Reshaping a nanobody against a GYD domain protein

A histidine on a helix otherwise rich in leucine and alanine was the most distinctive residue of this site, which also took in a neighbouring strand. The target was a GYD domain-containing protein from Verrucomicrobiota, possibly one domain of a longer chain, and the binder was a 122-residue nanobody. Every structure here was computed, and every verdict on binding came from a prediction of the interface, not from a measurement.

Target sequence: MKRCITLLKFTEKGSAHIKESTSRAHAFDALAEKSGVKVEGQFWTIGHYDGALVLAADSEAKILHLLASLAALGNVRTETLQAFTDKEFVLRPPLGLDR

Starting nanobody: QVQLVETGGGLVQAGGSLRLSCAASGNISNIVLTGWYRQAPGKQRELVAAIFFDGKTKYADSVQGRFTISRDNAKNAVYLQMNSLTPEDTAVYFCNALKIINPRTYTFEQYWGQGTQVTVSS

Modelled complex:
């Protein structure tokens, strides 16, 4: 199981059509389902970011396809963190595995 | 960065075909999605077709079965074959590329071409 937290910032386009944000969130849920990605959380936020997603799938490729599709719509910029539950954290590859 | 140049637009009669080409140059490593968008006068820009890094494709419902996206990695080019064109396909067509600039955080950057006009007469 691969899990991530994706932080969102509205672009100028996304901000200009802010009242469509909830319908865009519903469309995202449908896209995620078609992509085989579970949406474990979906939030609008106040502060440096405008939203957050918690996503899980059985492969990184599924998450990448979904996030690329979201970014391509042009309403948000994404910044994604690889995430682990407590059980997953114990079993995760060692920190610095990116070497 | 990435520069995208579209070619192949023009005037065609309804029922006809056109092939659009998008050539990418510059720092083109790590492009994960390339596609075509279109914008008709007074309308919002919409996705037409896209091709992912692994070859999977995606199409708007309105063009499914009529348009085909393909990629030539040797030429760093993406093509849109447009068949059975109708006047509703009249628009400026834009090439778009999405590059992953940080694979640890899945951070993306978009690049756009200048657009090419496609006009379908009845």
């Amino acid at each position: 199981m691969k899990r991530c937290i994706t932080l969102l910032k509205f672009t100028e386009k996304g901000s200009a059509h802010i009242k469509e944000s909830t319908s865009r969130a519903h469309a995202f849920d449908a896209l995620a389902e078609k992509s085989g990605v579970k949406v474990e959380g979906q939030f609008w936020t106040i502060g440096h970011y405008d939203g957050a997603l918690v996503l899980a799938a059985d492969s990184e490729a599924k998450i990448l396809h979904l996030l690329a599709s979201l970014a391509a719509l042009g309403n948000v910029r994404t910044e994604t963190l690889q995430a682990f539950t407590d059980k997953e954290f114990v079993l995760r590859p060692p920190l610095g595995l990116d070497r | 960065q990435v520069q995208l140049v579209e070619t192949g637009g023009g005037l065609v009669q309804a029922g006809g075909s056109l092939r659009l080409s998008c050539a990418a140059s510059g720092n083109i490593s790590n492009i994960v999605l390339t596609g075509w968008y279109r914008q008709a006068p007074g309308k919002q820009r919409e996705l037409v077709a896209a091709i992912f890094f692994d070859g999977k494709t995606k199409y708007a419902d309105s063009v499914q079965g009529r348009f085909t996206i393909s990629r030539d990695n040797a030429k760093n080019a993406v093509y849109l074959q447009m068949n059975s064109l109708t006047p509703e396909d009249t628009a400026v067509y834009f090439c778009n590329a999405l590059k992953i600039i940080n694979p640890r955080t899945y951070t993306f950057e978009q690049y756009w071409g200048q657009g090419t006009q496609v006009t379908v007469s009845s």

Residues are numbered sequentially along each chain, not by an antibody scheme. Each round made one or more swaps in the parent sequence, meaning the best nanobody so far, and was judged against that parent.

Round 1 tried Leu33Asp in CDR1, the first binding loop, where the leucine rested against the target's Ala68. The predicted effect was negative, and the variant could not be placed on the target reliably. An alanine methyl group offers a carboxylate no partner, so the swap probably traded a nonpolar contact for the cost of taking a charge out of water.

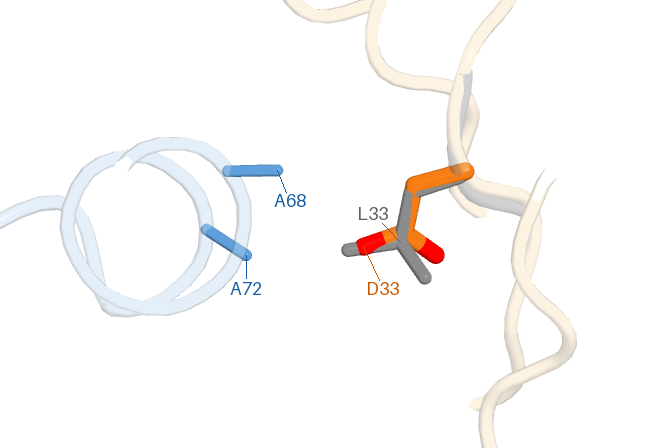
Leu33Asp, laid onto the parent's pose near the target's Ala68 and Ala72, with the old side chain gray, the new one orange and target residues blue. These views use one predicted model apiece and draw its polar contacts as dashes; the text follows the consensus of the predictions, so the two can differ.

Round 2 made Phe53Ile in CDR2, replacing a ring that lay against the target's Leu64 and His65. This had a negative predicted effect and left the binding mode uncertain. Isoleucine is also hydrophobic, but it is smaller and branches near the backbone, so it may have lacked the reach and flat face needed to cover these residues.

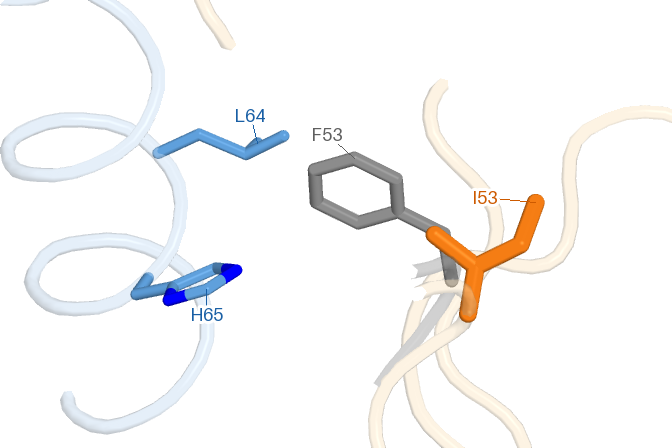
Phe53Ile beside the target's Leu64 and His65.

Round 3 combined Thr105Ile + Gln110Leu in CDR3. Thr105 made a backbone-to-backbone hydrogen bond with the target's Thr80, while Gln110 hydrogen-bonded to the backbone of the target's Ala71. The predicted effect was positive, and this variant became the parent sequence. Ile105 kept the backbone bond and leaned on the target's Glu79, while Leu110 just brushed the target's Ala72. Nearby, the binder's Tyr106 exchanged contact with the target's Ile63 for contact with Glu60. Extra nonpolar surface may have helped, but this round could not apportion the gain between the swaps.

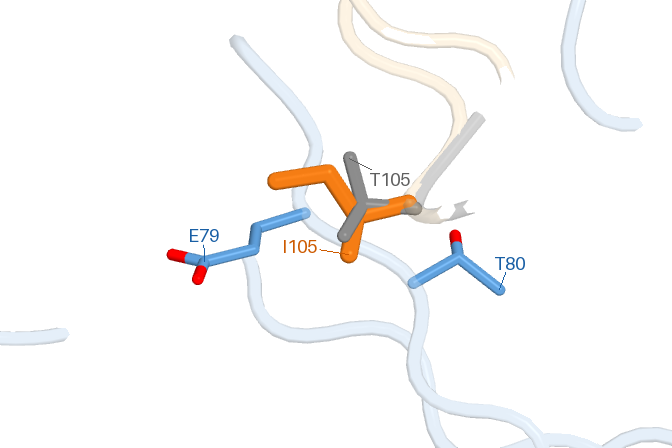
Thr105Ile beside the target's Glu79 and Thr80.

In round 4 the swap was Leu98Phe, at a CDR3 position nestled against the target's Ala68 and Ala71. The predicted effect was strongly negative, with no dependable model of the complex. Alanines let a partner approach a helix closely, and a rigid ring was plausibly too bulky for the space that leucine had filled.

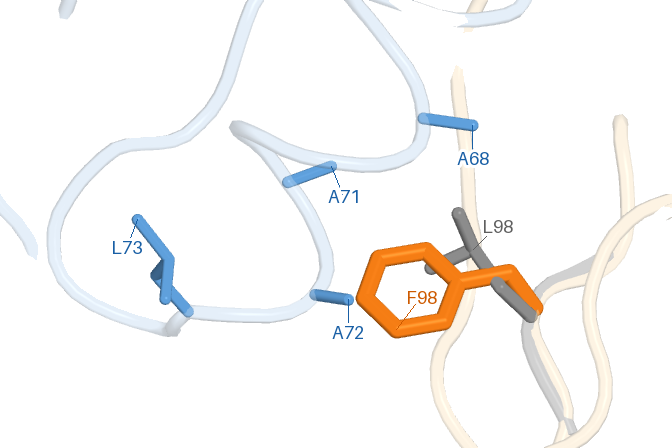
Leu98Phe, laid onto the parent's pose near the target's Ala68, Ala71, Ala72 and Leu73.

Round 5 made Leu98Gly, removing the side chain that met those same target alanines. It too had a large negative predicted effect and gave no trustworthy placement. Glycine would leave a gap and loosen the backbone. Together with the phenylalanine result, this suggested that the position needed filling with something close to leucine in size.

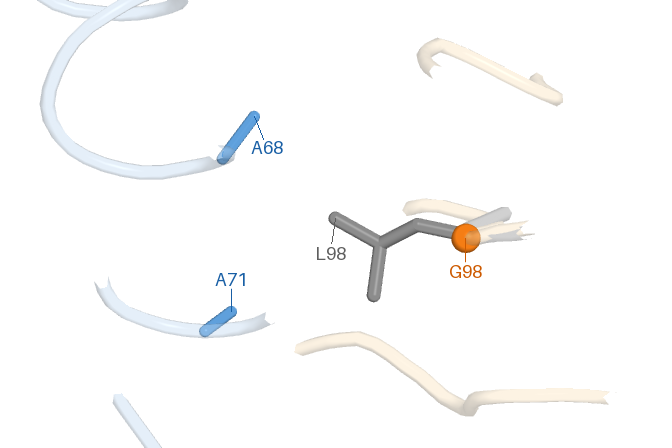
Leu98Gly, laid onto the parent's pose near the target's Ala68 and Ala71.

Round 6 paired Ile105Tyr + Leu110Gly. The isoleucine touched the target's Glu79 and shared a backbone bond with Thr80, and the leucine grazed the target's Ala72. The pair's predicted effect was sharply negative, and the docking became unreliable. Tyrosine might have crowded the target strand, or glycine might have removed useful surface and loop stiffness; the two causes could not be separated.

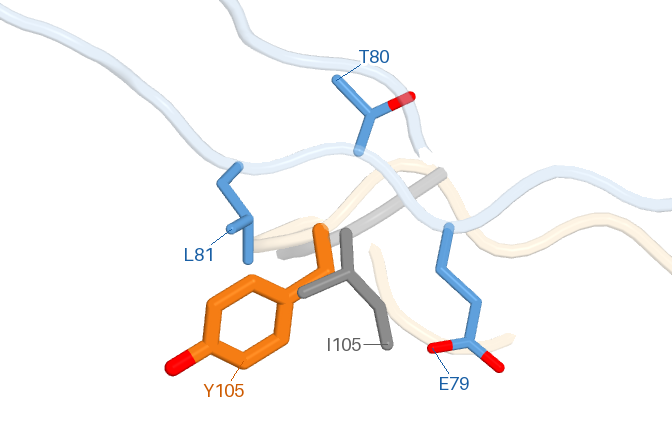
Ile105Tyr with the target's Glu79, Thr80 and Leu81.

Round 7 brought Phe52Leu + Tyr106Gly. Phe52, in CDR2, sat against the target's His65. Tyr106, in CDR3, contacted the target's Glu60, Leu64, Leu67 and Thr80, hydrogen-bonding to Glu60 and, through its backbone, to Thr78. The predicted effect was heavily negative, and no credible arrangement emerged. Deleting a side chain that spanned helix and strand seemed the bigger disturbance, although the histidine lost an aromatic neighbour at the same time.

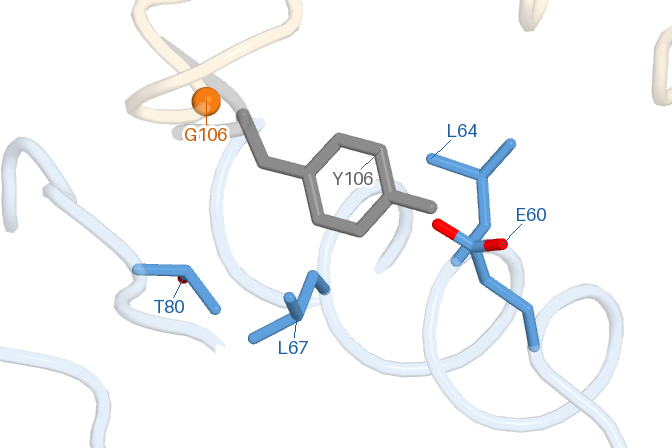
Tyr106Gly, laid onto the parent's pose near the target's Glu60, Leu64, Leu67 and Thr80.

Round 8 tested Ile105Ser alone, shrinking the side chain beside the target's Glu79. The predicted effect was neutral, so the parent sequence kept isoleucine. Ser105 lost the Glu79 contact but preserved the backbone bond to the target's Thr80, and the binder's Tyr106 shifted from the target's Glu60 back to Ile63. Position 105 apparently contributed mainly through its backbone, which hinted that Leu110 had mattered more in round 3.

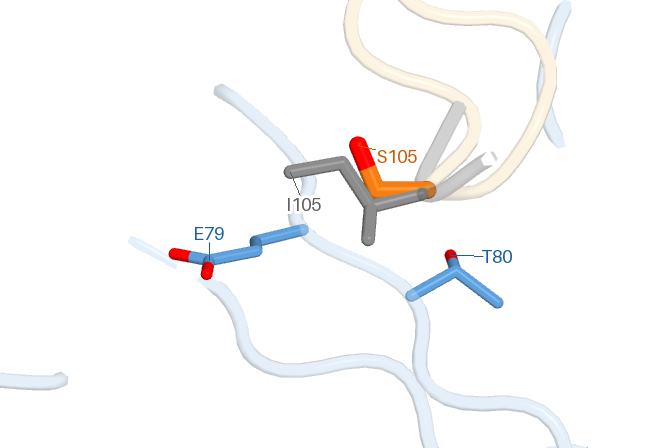
Ile105Ser next to the target's Glu79 and Thr80.

Round 9 joined Asp54Leu + Ile100Val. Asp54, in CDR2, lay against the target's His65 and hydrogen-bonded to it, whereas Ile100, in CDR3, only skimmed the target's Leu64. A large negative predicted effect followed, without a reliable bound structure. Leucine cannot accept a hydrogen bond from histidine, which made position 54 the likelier cause, though this pairing could not establish it.

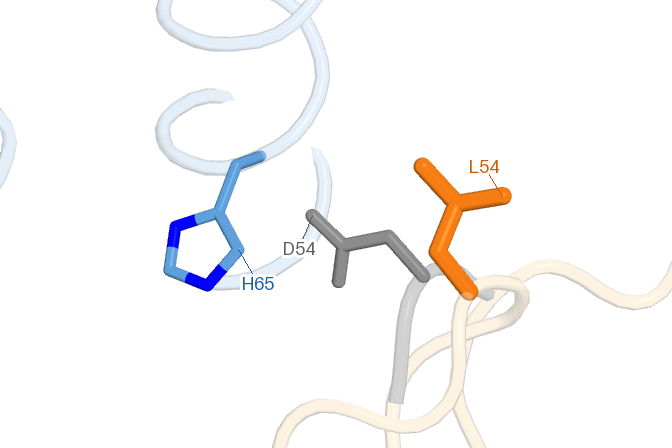
Asp54Leu beside the target's His65.

Round 10 introduced Phe108Thr in CDR3, where the ring covered the target's Leu64, Leu67, Ala68 and Ala71. The predicted effect was strongly negative. Threonine made only faint contact with the target's Ala71 and Thr78. The binder's Ile105 picked up the target's Leu81, but its Tyr106 lost both the Leu64 contact and the backbone bond to Thr78. The ring seemed to do two jobs, burying the helix's nonpolar face and holding the rest of the loop in position.

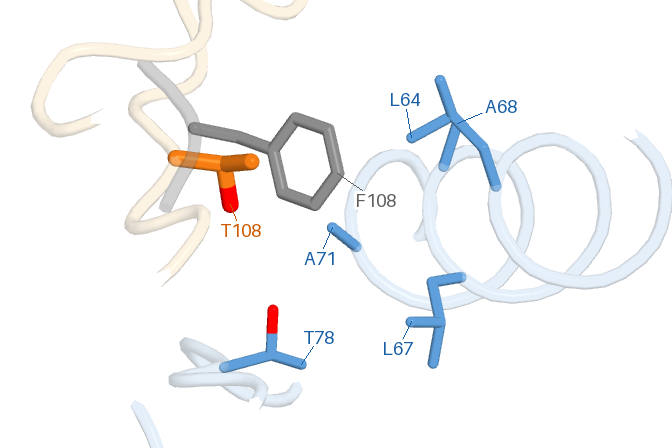
Phe108Thr among the target's Leu64, Leu67, Ala68, Ala71 and Thr78.

Round 11 combined Asp54Leu + Tyr106Thr, altering the hydrogen-bond partner of the target's His65 and the ring that bridged the target's helix and strand. In prediction the effect was severely negative, and the nanobody's placement was in doubt. Threonine was probably too short to reach the helix, while leucine again removed a polar bond. Both variants carrying Leu54 had fared badly, but neither isolated it.

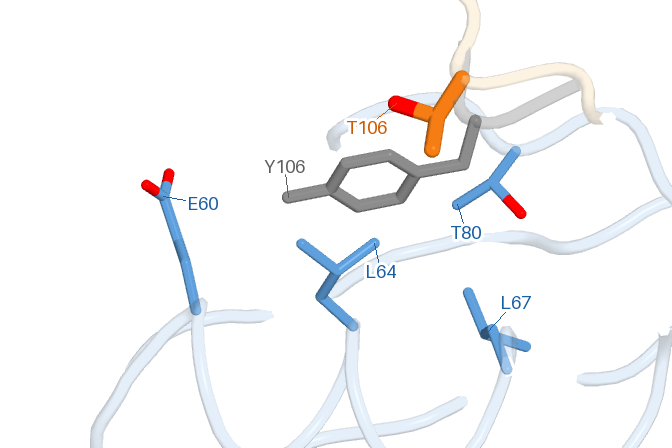
Tyr106Thr with the target's Glu60, Leu64, Leu67 and Thr80.

Round 12 tried Tyr106His by itself, putting a smaller ring where tyrosine met the target's Glu60, Leu64, Leu67, Thr78 and Thr80. The predicted effect was negative. Histidine only grazed the two threonines and no longer engaged the helix. A ring alone was evidently not enough, and this more polar one was probably a poor match for the target's leucines.

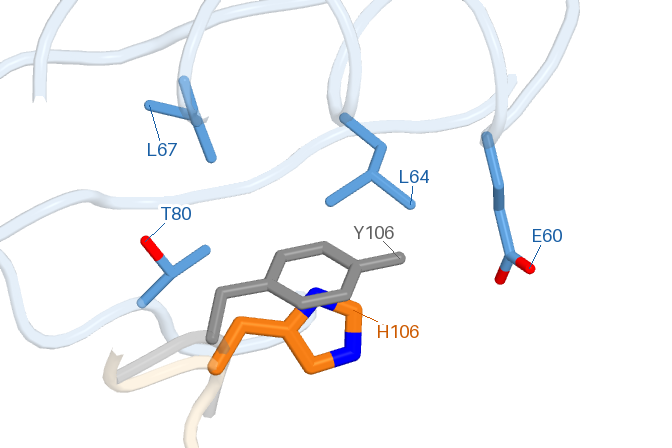
Tyr106His near the target's Glu60, Leu64, Leu67 and Thr80.

Round 13 made Lys58Ala in CDR2, trimming a side chain in marginal contact with the target's Ser69. The predicted effect was negligible, and the swap was not kept. Alanine had no lasting contact with the target. A flexible lysine at the rim of an interface often stays largely in water, which would explain why so little changed.

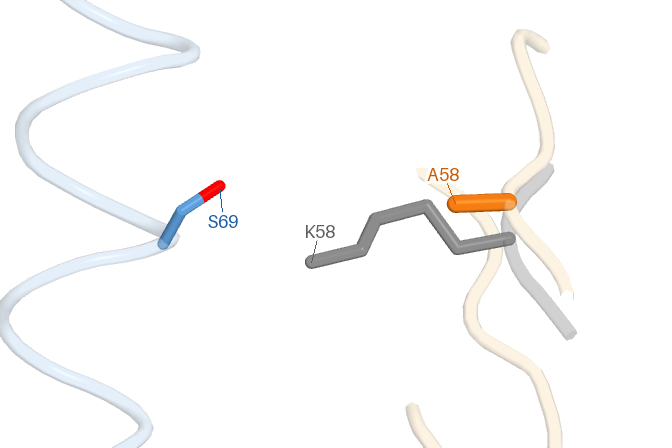
Lys58Ala near the target's Ser69.

Round 14 turned to Phe53Trp, enlarging the ring that rested on the target's Leu64 and His65. Here the predicted effect was positive, and Trp53 entered the parent sequence. Tryptophan touched the same residues, so no new partner accounted for the gain. Its broader face may simply have covered them more fully, a reading consistent with the setback from the smaller isoleucine.

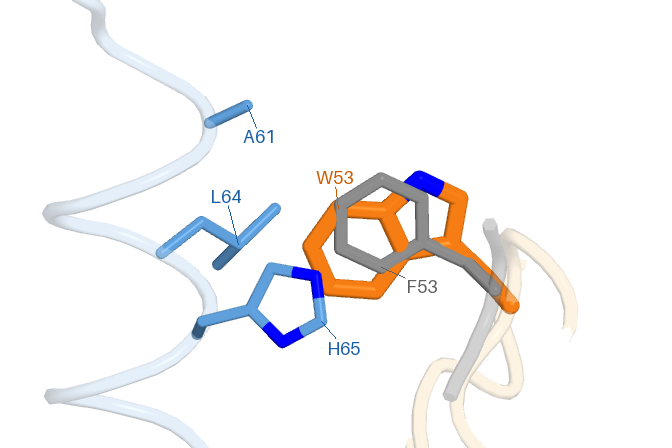
Phe53Trp with the target's Ala61, Leu64 and His65.

Round 15 paired Tyr106Asn + Thr107Val in CDR3. The tyrosine still reached from the target's helix to its strand, and the threonine lay against the target's Glu79. Their joint predicted effect was negative. Val107 kept the Glu79 contact, and the binder's Ile105 regained its own. Asn106 retained only the backbone bond to the target's Thr78. The lost side-chain packing at 106 looked the likelier explanation, though valine was never tested alone.

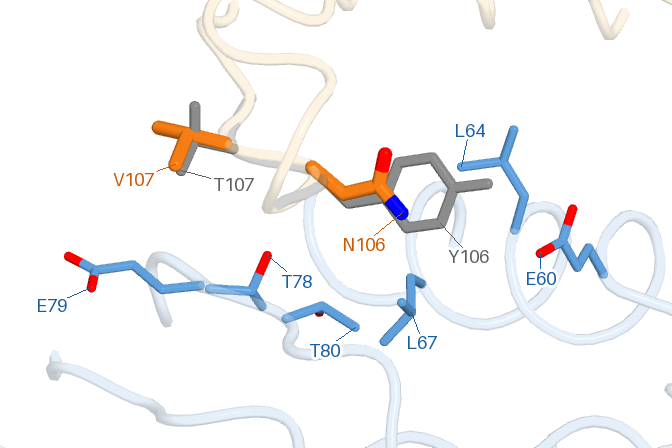
Tyr106Asn + Thr107Val with the target's Glu60, Leu64, Leu67, Thr78, Glu79 and Thr80.

Round 16 applied Leu110Glu to a residue that by now sat firmly against the target's Ala72. The predicted effect was negative by a wide margin. Glutamate scarcely reached the target's Ala71, the binder's Tyr106 lost its backbone bond to Thr78, and its Thr107 left Glu79. Elsewhere, the framework's Tyr37 regained a hydrogen bond to the target's Ala72 backbone and the binder's Trp53 touched Ala61, without making up the loss. As at position 33, a charge beside alanines was probably costly.

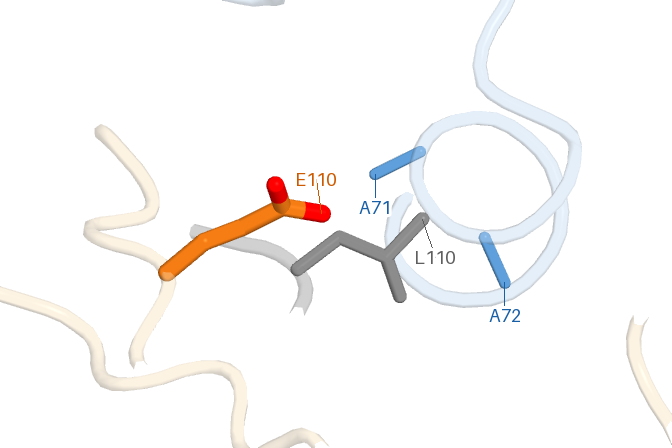
Leu110Glu beside the target's Ala71 and Ala72.

Round 17 tested Tyr106Leu, replacing the ring that hydrogen-bonded to the target's Glu60 and contacted its Leu64, Leu67 and Thr80. The predicted effect proved positive, and Leu106 joined the parent sequence. Leucine kept the Leu64 and Thr80 contacts and the backbone bond to Thr78, but gave up Glu60 and Leu67. The binder's Trp53 gained the target's Ala61, while its Ile100 and Phe108 lost their packing against Leu64 and Ala68, respectively. The contacts alone did not explain the gain. Still, since shorter or more polar replacements had all appeared in poorer variants, a snug hydrophobic fit seemed to matter more than the Glu60 bond.

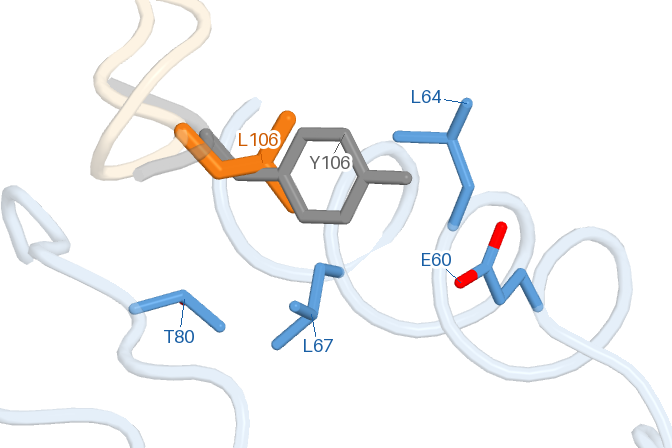
Tyr106Leu among the target's Glu60, Leu64, Leu67 and Thr80.

Round 18 made Phe52Leu on its own, at the ring adjoining the target's His65. This carried a negative predicted effect. Leucine still touched the histidine, and new contacts even appeared: the binder's Leu33 met the target's Ala72, its Tyr37 bonded to that residue's backbone, and its Lys58 bonded to Ser69. More contacts did not mean a better modelled interface. Perhaps an aromatic face suited the histidine ring in a way leucine could not match.

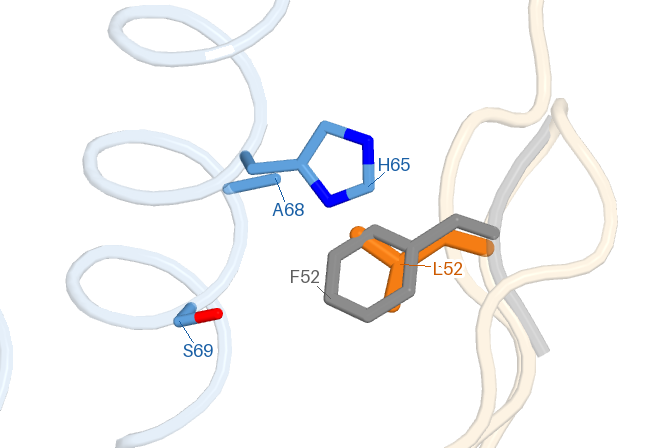
Phe52Leu near the target's His65, Ala68 and Ser69.

Round 19 tried Ile100Val alone, shortening a side chain that lightly touched the target's Leu64. The predicted effect was essentially nil, and the parent sequence stood. Valine made no persistent target contact, while the binder's Phe108 recovered its contact with the target's Ala68. This tolerance, albeit in a later parent, pointed further towards Asp54Leu as the cause of the loss in round 9.

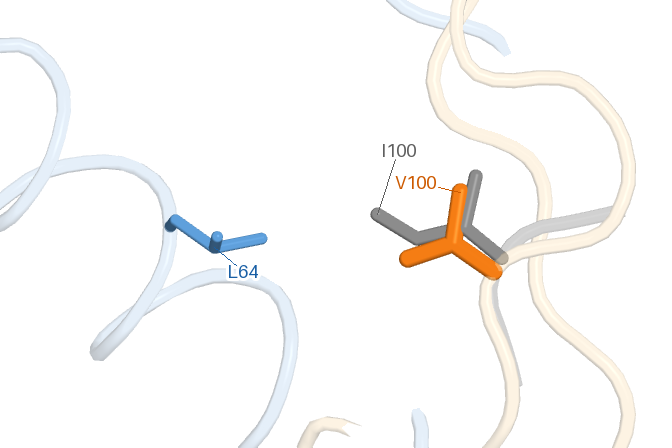
Ile100Val near the target's Leu64.

The best design overall was the parent from round 17, carrying Phe53Trp + Thr105Ile + Tyr106Leu + Gln110Leu. Its predicted binding was far better than that of the starting nanobody, although its modelled interface was only moderately confident.

Final nanobody: QVQLVETGGGLVQAGGSLRLSCAASGNISNIVLTGWYRQAPGKQRELVAAIFWDGKTKYADSVQGRFTISRDNAKNAVYLQMNSLTPEDTAVYFCNALKIINPRILTFELYWGQGTQVTVSS

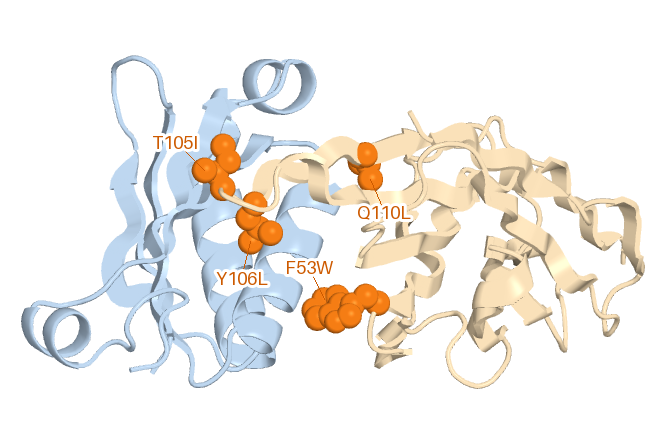
The whole final complex, with the target pale blue, the binder pale orange and the side chains that differ from the start as orange spheres.

Against this target, the predictions favored a well-fitted hydrophobic cover for the helix face formed by Leu64, Leu67, Ala68, Ala71 and Ala72. On the binder, that meant a large ring at 108 and leucines at 33, 98, 106 and 110. Around the target's His65 they favored aromatic side chains, Phe52 and the broader Trp53, and probably Asp54 as a hydrogen-bond partner. Along the strand, binder positions 105 and 106 used their backbones to bond with the target's Thr80 and Thr78, and the side chain at 105 had some freedom, as did those at 58 and 100. The changes to avoid, by these predictions, were acidic residues facing the target's alanines, a ring or a gap at 98, short or polar side chains at 106 and 108, and aliphatic replacements for the rings beside the histidine.